An arginine projects from a helix of the target, a DUF1492 domain-containing protein from Halanaerobiaceae, and meets both a strand and a helix of an 83-residue minibinder. All the structures and binding outcomes here are computer predictions, not measurements.

Target sequence: MTIKAGLDNSVFRFVEHELYNYQETIKDLKEINHDDIETKSSGNLLPYDRYSSNRSYPWGSSTEDCGIDLITNKIAYRMKRTIEAIGRAKKRLDDEKKELFRLKYQKGMSWQQITIEINISRRTYYRWRDEIVYITAEEMGLC

Starting binder: EEFSFENEDYIVTAYLFRNKGGTRPALLYLRRRGSRPPSYLGLAFNISDPEERSDLERIVDALAERLGFESREFVLFRKALLQ

Co-folded model of the target and the binder:
Amino acid sequence: MTIKAGLDNSVFRFVEHELYNYQETIKDLKEINHDDIETKSSGNLLPYDRYSSNRSYPWGSSTEDCGIDLITNKIAYRMKRTIEAIGRAKKRLDDEKKELFRLKYQKGMSWQQITIEINISRRTYYRWRDEIVYITAEEMGLC
Amino acid sequence: EEFSFENEDYIVTAYLFRNKGGTRPALLYLRRRGSRPPSYLGLAFNISDPEERSDLERIVDALAERLGFESREFVLFRKALLQ
């Protein structure tokens, strides 16, 4: 049984999605916790600074807010858990996989660019990618 | 199993997996209709852990209340969550 055999494809895709969005999640979480310059506009409680964000959040409605505050807090807590899990995963990576993490998930480079940049085979690229994803899934409690 | 709920503004997708070795993953994706580039908020839970299951249940209940998800799909999701 290999590491690859231990992850459902949907879990794998989820983990990669979060790896690609790691920096954006950090940014979004800081803006949620920010006191606010004024989400004011008030009734618009949307954190629209957040439209510099690439992601959609369920608190962008001008609806009543009673349950909104609870859901915002819970979602922010889960986002923090994700950030922390990815941070722990990065610490478990050796230097070579840390560099792959940076090039692939932070710089958004393709496998073709990365294999040339750090002089590895396509097979090694996917082996290291799978290991990064598996370690991250472990830290997220998904395997 | 995959479940999808939507209203005029949002699409929520949930995945529930079978328990395996003390881990039962659940994934929740939230997306505003029409938003691009691809901008899902993703949340992950191990619902074998009671606290995480409670977090998922609370988030889903609040989403259902706020966004009005009372479709058949949502009922099926709630039933599957009990498995």

That arginine is R78. The binder's E52 and D55 form salt bridges with it, while L43 and F45 lie against it. Nearby, the binder's sheet covers target F14 and L142, and its first helix runs along target I71, K74 and I75. Each design makes replacements in the parent sequence, the best binder so far.

With E65R, predicted binding is unchanged. Neither side chain at this helix position keeps a contact with the target, which probably explains why reversing the charge is tolerated. The parent sequence stays.

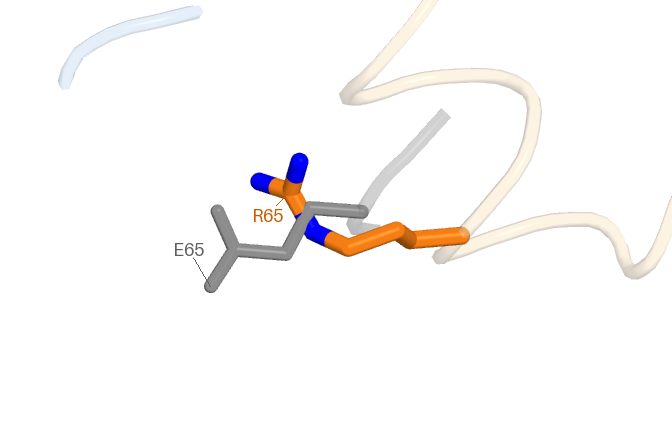
E65R, with no target residue near enough to draw; in the close-ups, old side chains are gray, new ones orange and target residues blue. Dashes in these pictures mark polar contacts in a single prediction; the text goes by what most predictions agree on, which may be fewer bonds.

The design with L27Y and L63Y is predicted to bind far worse. In the sheet, Y27 keeps target F14 but loses L142. In the helix, Y63 trades target P58 and I71 for W59 and I75. The binder shifts, suggesting that one or both rings are too bulky for the spaces the leucines fill.

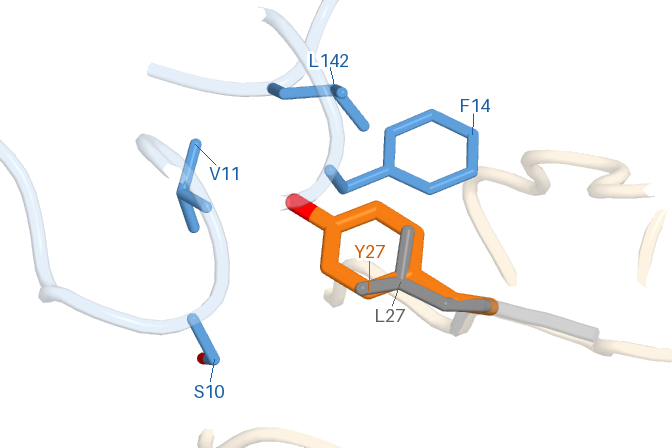
L27Y beside target S10, V11, F14 and L142.

A44Q with E52M is strongly disfavored by the calculation, and no reliable complex emerges. Glutamine puts a polar group where alanine meets the hydrophobic target residues F14 and L142, while methionine cannot make glutamate's salt bridges to target R78 and R81. Either could be responsible.

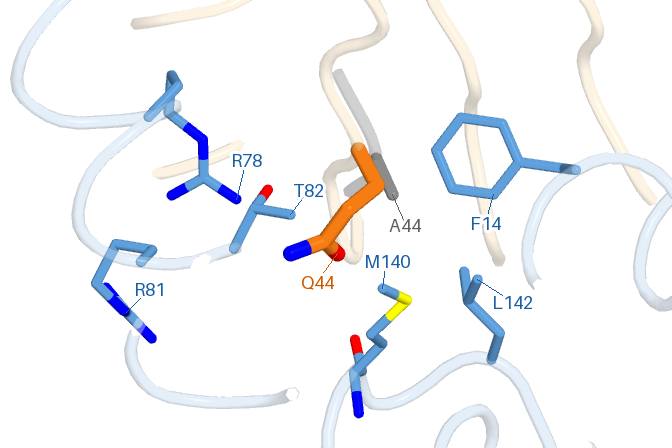
A44Q with target F14, R78, R81, T82, M140 and L142.

Pairing R31S with A44V greatly reduces predicted binding. The binder's R31 only grazes target S56, and serine makes no lasting contact. V44 keeps alanine's contacts, yet the binder moves, its F17 leaving target D8 and its T23 leaving target L142. The local contacts do not explain so large a loss.

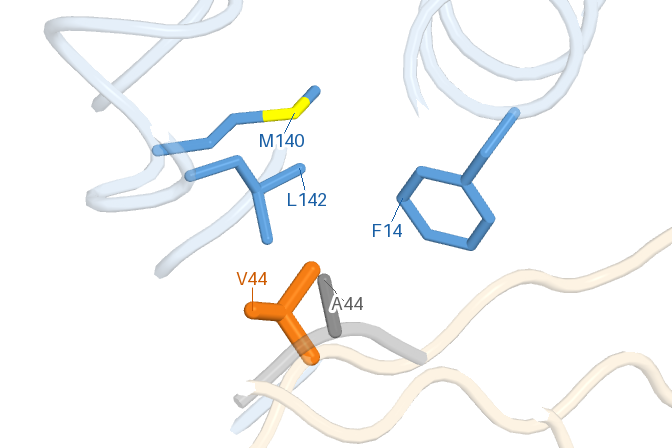
A44V, from the design with R31S, near target F14, M140 and L142.

F17M with A44V is predicted to bind worse. The binder's F17 spans target D8, S10 and V11, whereas methionine reaches only V11, and V44 loses target L142. Valine's branch close to the backbone may fit awkwardly on this strand, but neither design tests it alone.

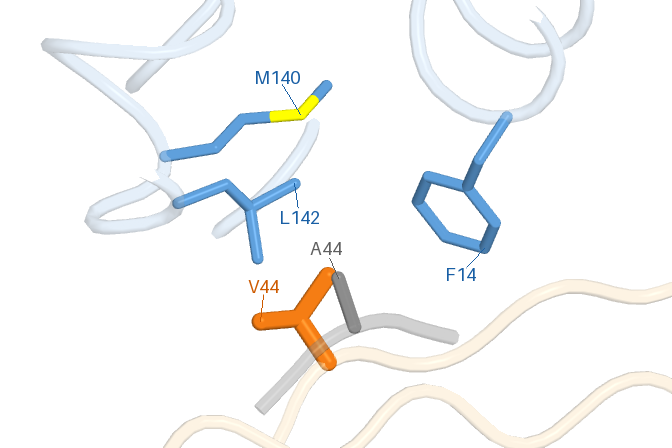
A44V, from the design with F17M, near target F14, M140 and L142.

A44W leaves predicted binding essentially unchanged. The indole keeps alanine's contacts, reaches target R81 and M140, and hydrogen-bonds to target T82. Meanwhile the binder's T23 and P25 come away from target L142, perhaps offsetting the gain. There is evidently room for a large ring here, though the parent sequence keeps alanine.

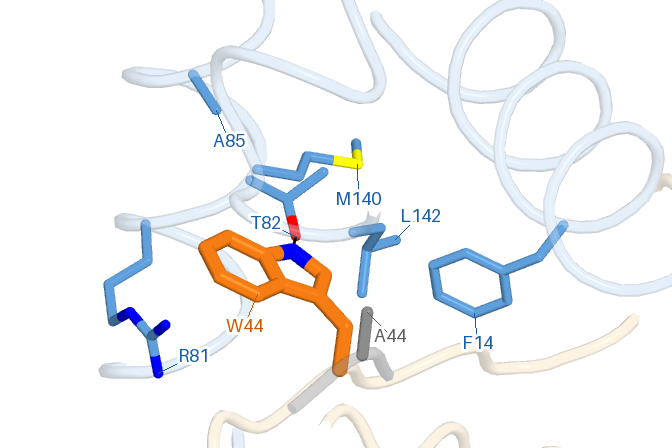
A44W among target F14, R81, T82, A85, M140 and L142.

The calculation heavily disfavors G42E with F45Y and cannot place the binder with confidence. The binder's G42 lies just off target F14, H17, E18 and R55, so glutamate may be both crowded and repelled by E18. The hydroxyl added to F45, which rests against target R78, could also contribute.

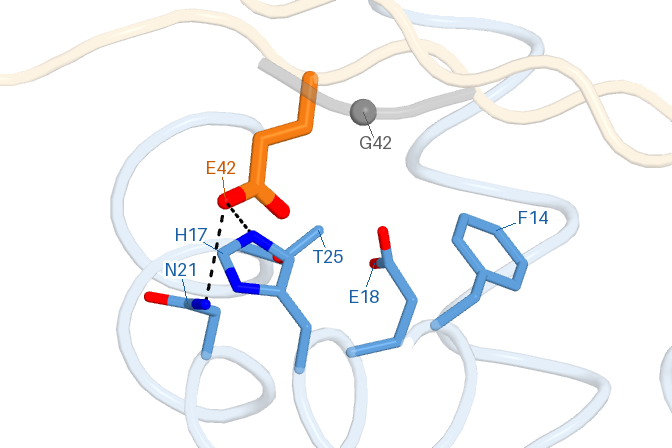
G42E with target F14, H17, E18, N21 and T25.

For R31Q with E52K, predicted binding is sharply reduced, with no dependable binding mode. The binder's R31 has little contact to lose. Lysine at 52, however, would face target R78 and R81 with like charge, making it the likelier cause.

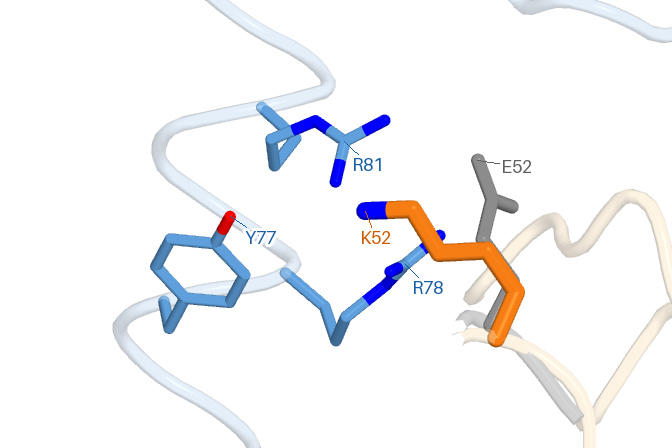
E52K, laid onto the parent's pose, with target Y77, R78 and R81.

The design with P38F and E52R is predicted to bind much worse, and its placement is again uncertain. The binder's P38, in a loop, only brushes target N54. Arginine at 52 probably meets the same repulsion as lysine, although the phenylalanine's effect cannot be separated out.

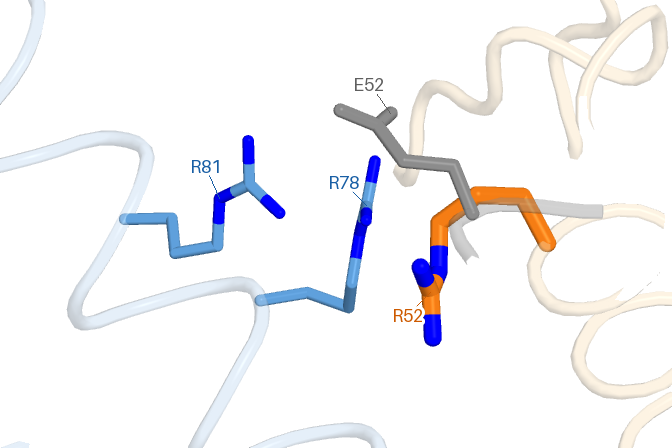
E52R beside target R78 and R81.

P25M with E73R improves predicted binding. Proline lies against target L142, whereas methionine only skims G141 and L142, and position 73, in the second helix, stays clear of the target. The binder's Y15 gains a hydrogen bond to target D8 and takes over F17's contacts with D8 and S10. Removing a proline may relax the strand, but the contacts give no clear cause. Both replacements enter the parent sequence.

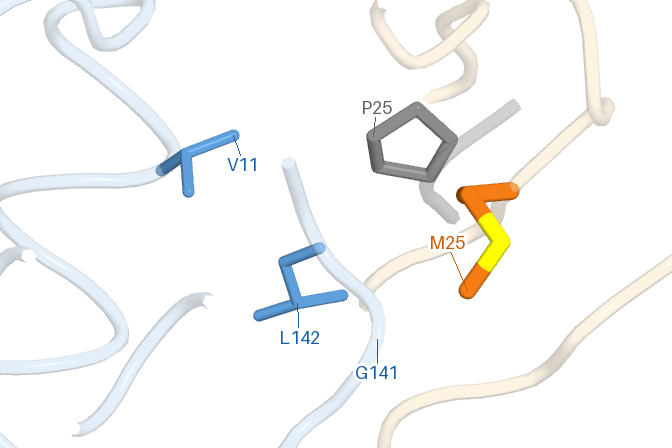
P25M near target V11, G141 and L142.

P38E is favored by the calculation. In this parent the proline just approaches target H17, while E38 hydrogen-bonds to it through the backbone. Since proline restricts the backbone and lacks an amide hydrogen, the gain may owe more to freeing the loop than to adding a charge. E38 is carried forward.

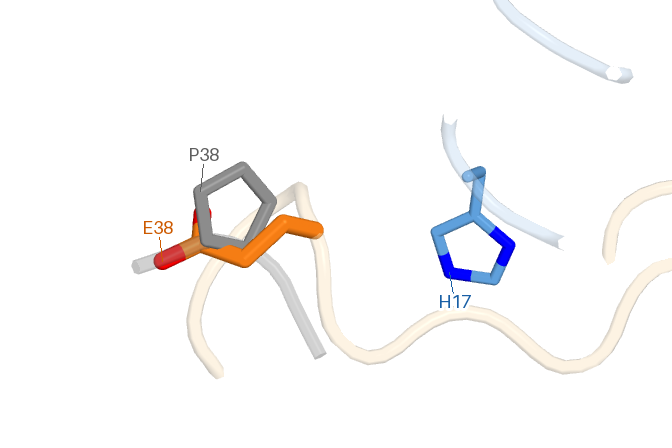
P38E next to target H17.

With N19Y, predicted binding is greatly reduced. The asparagine touches target C143, and tyrosine extends to L7 and L142 as well. However, the binder's L27 loses target L142, Y15 loses its packing with target D8, and the A44 backbone loses a hydrogen bond to target R81. The ring seems to gain its contacts at the expense of the sheet's fit.

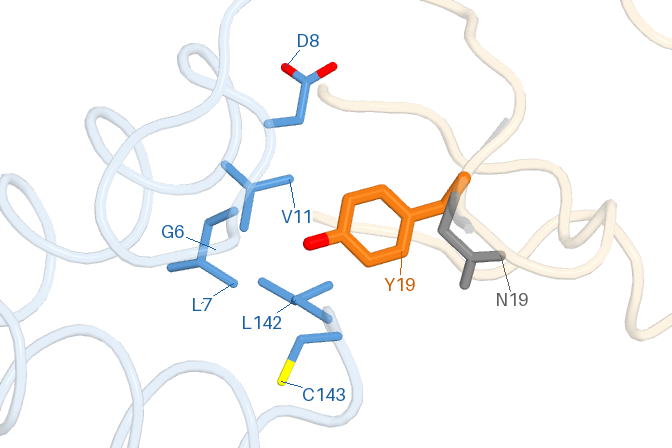
N19Y, with the old binder laid onto the new pose, among target G6, L7, D8, V11, L142 and C143.

E52L with A62G is predicted to bind worse. Leucine gives up the salt bridges to target R78 and R81, and glycine removes the methyl group resting on target I71. Both losses plausibly count, and glycine may also loosen the binder's helix.

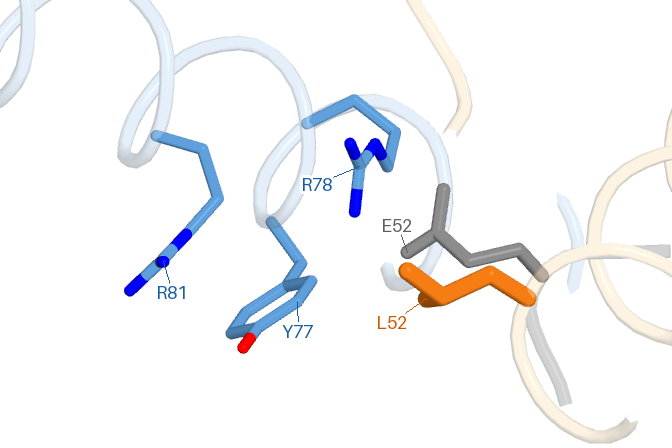
E52L with target Y77, R78 and R81.

Y40I with I59G is strongly disfavored by the calculation. Isoleucine at 40 loses the packing and backbone hydrogen bond to target H17, while glycine at 59 no longer reaches target I71 and K74. The binder shifts and its E38 also releases H17, so both loop and helix lose support.

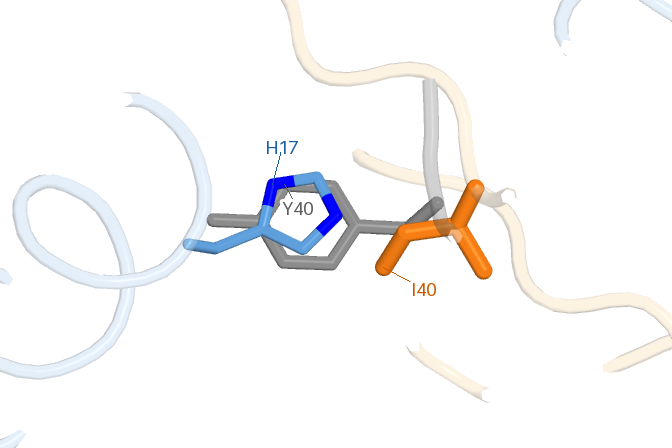
Y40I, with the old binder laid onto the new pose, beside target H17.

Combining F45Q and E52D reduces predicted binding markedly. Q45 still lies against target R78 and adds a hydrogen bond, and D52 keeps the salt bridges to target R78 and R81. Elsewhere, the binder's A44 loses its bond to target R81 and I59 leaves target I71. Charge pairing alone appears insufficient, and the aromatic face, glutamate's reach or both may matter.

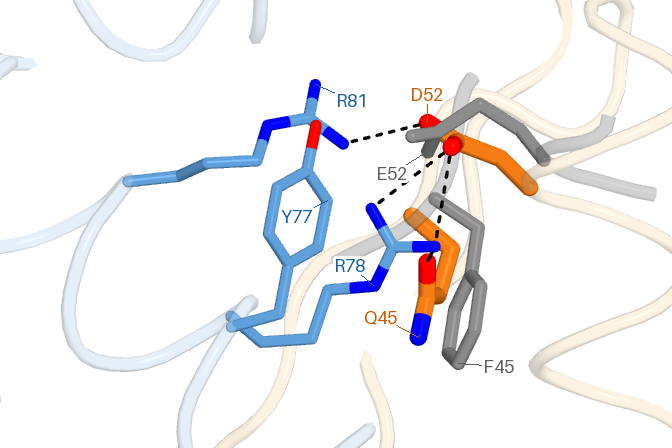
E52D and F45Q with target Y77, R78 and R81.

The design with Y40A and A44Y is predicted to bind better. A40 gives up packing against target H17 but hydrogen-bonds through its backbone to H17 and R55, and the binder's Y29 now lies against H17. Y44 loses alanine's backbone bonds to target R78 and R81, but spreads from F14 onto T82, M140 and L142. Filling this largely hydrophobic hollow probably helps, although tryptophan brought no gain in an earlier parent and the two replacements are not separated. Both join the parent sequence.

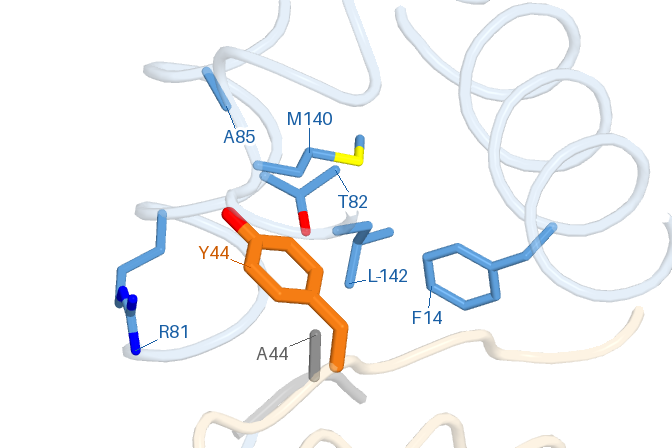
A44Y among target F14, R81, T82, A85, M140 and L142.

K20T with R31H leaves predicted binding about the same. Threonine stays against target C143 and swaps lysine's hydrogen bond to the G6 backbone for one to the C143 backbone, apparently an even trade. H31 loses only a glancing contact with target S56. Neither replacement is kept.

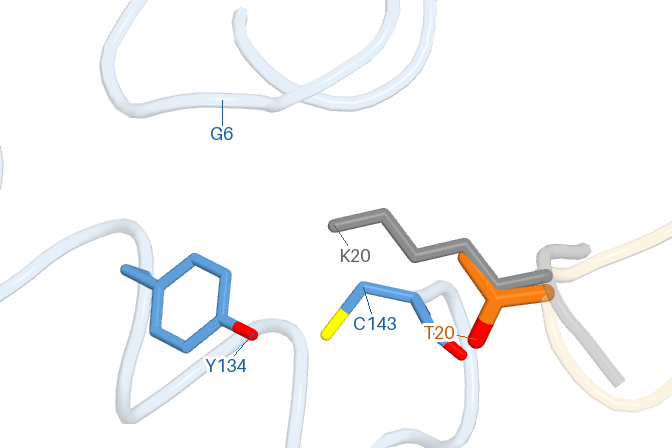
K20T near target G6, Y134 and C143.

The best design carries P25M, P38E, Y40A, A44Y and E73R. It is predicted to bind far better than the starting binder, with a confidently modelled interface.

Final binder: EEFSFENEDYIVTAYLFRNKGGTRMALLYLRRRGSRPESALGLYFNISDPEERSDLERIVDALAERLGFESRRFVLFRKALLQ

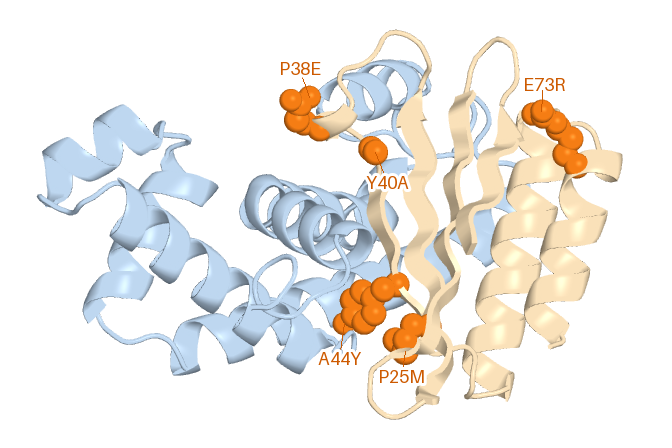
The whole final complex, with the target pale blue, the binder pale orange and side chains that differ from the start as orange spheres.

The predictions favor a binder that meets target K74, R78 and R81 with acids, glutamate at 52 and aspartate at 55, and lays F45 against R78. They favor hydrophobic cover for target F14 and L142 from the binder's L27, Y29 and Y44, with that last ring reaching T82 and M140. On the binder's helix, aliphatic I59, A62 and L63 suit the surface around target I71 and P58. The binder's loop at 38 to 40 works mainly through backbone hydrogen bonds, and fares best without proline at 38 and with alanine at 40.

The clearest replacement to avoid is tyrosine for the small, polar N19. On the evidence of paired replacements, the calculation also disfavors anything tried in place of E52, especially a positive charge, along with glutamate at 42, valine or glutamine at 44, tyrosines at 27 and 63, and glycine in the contacting helix.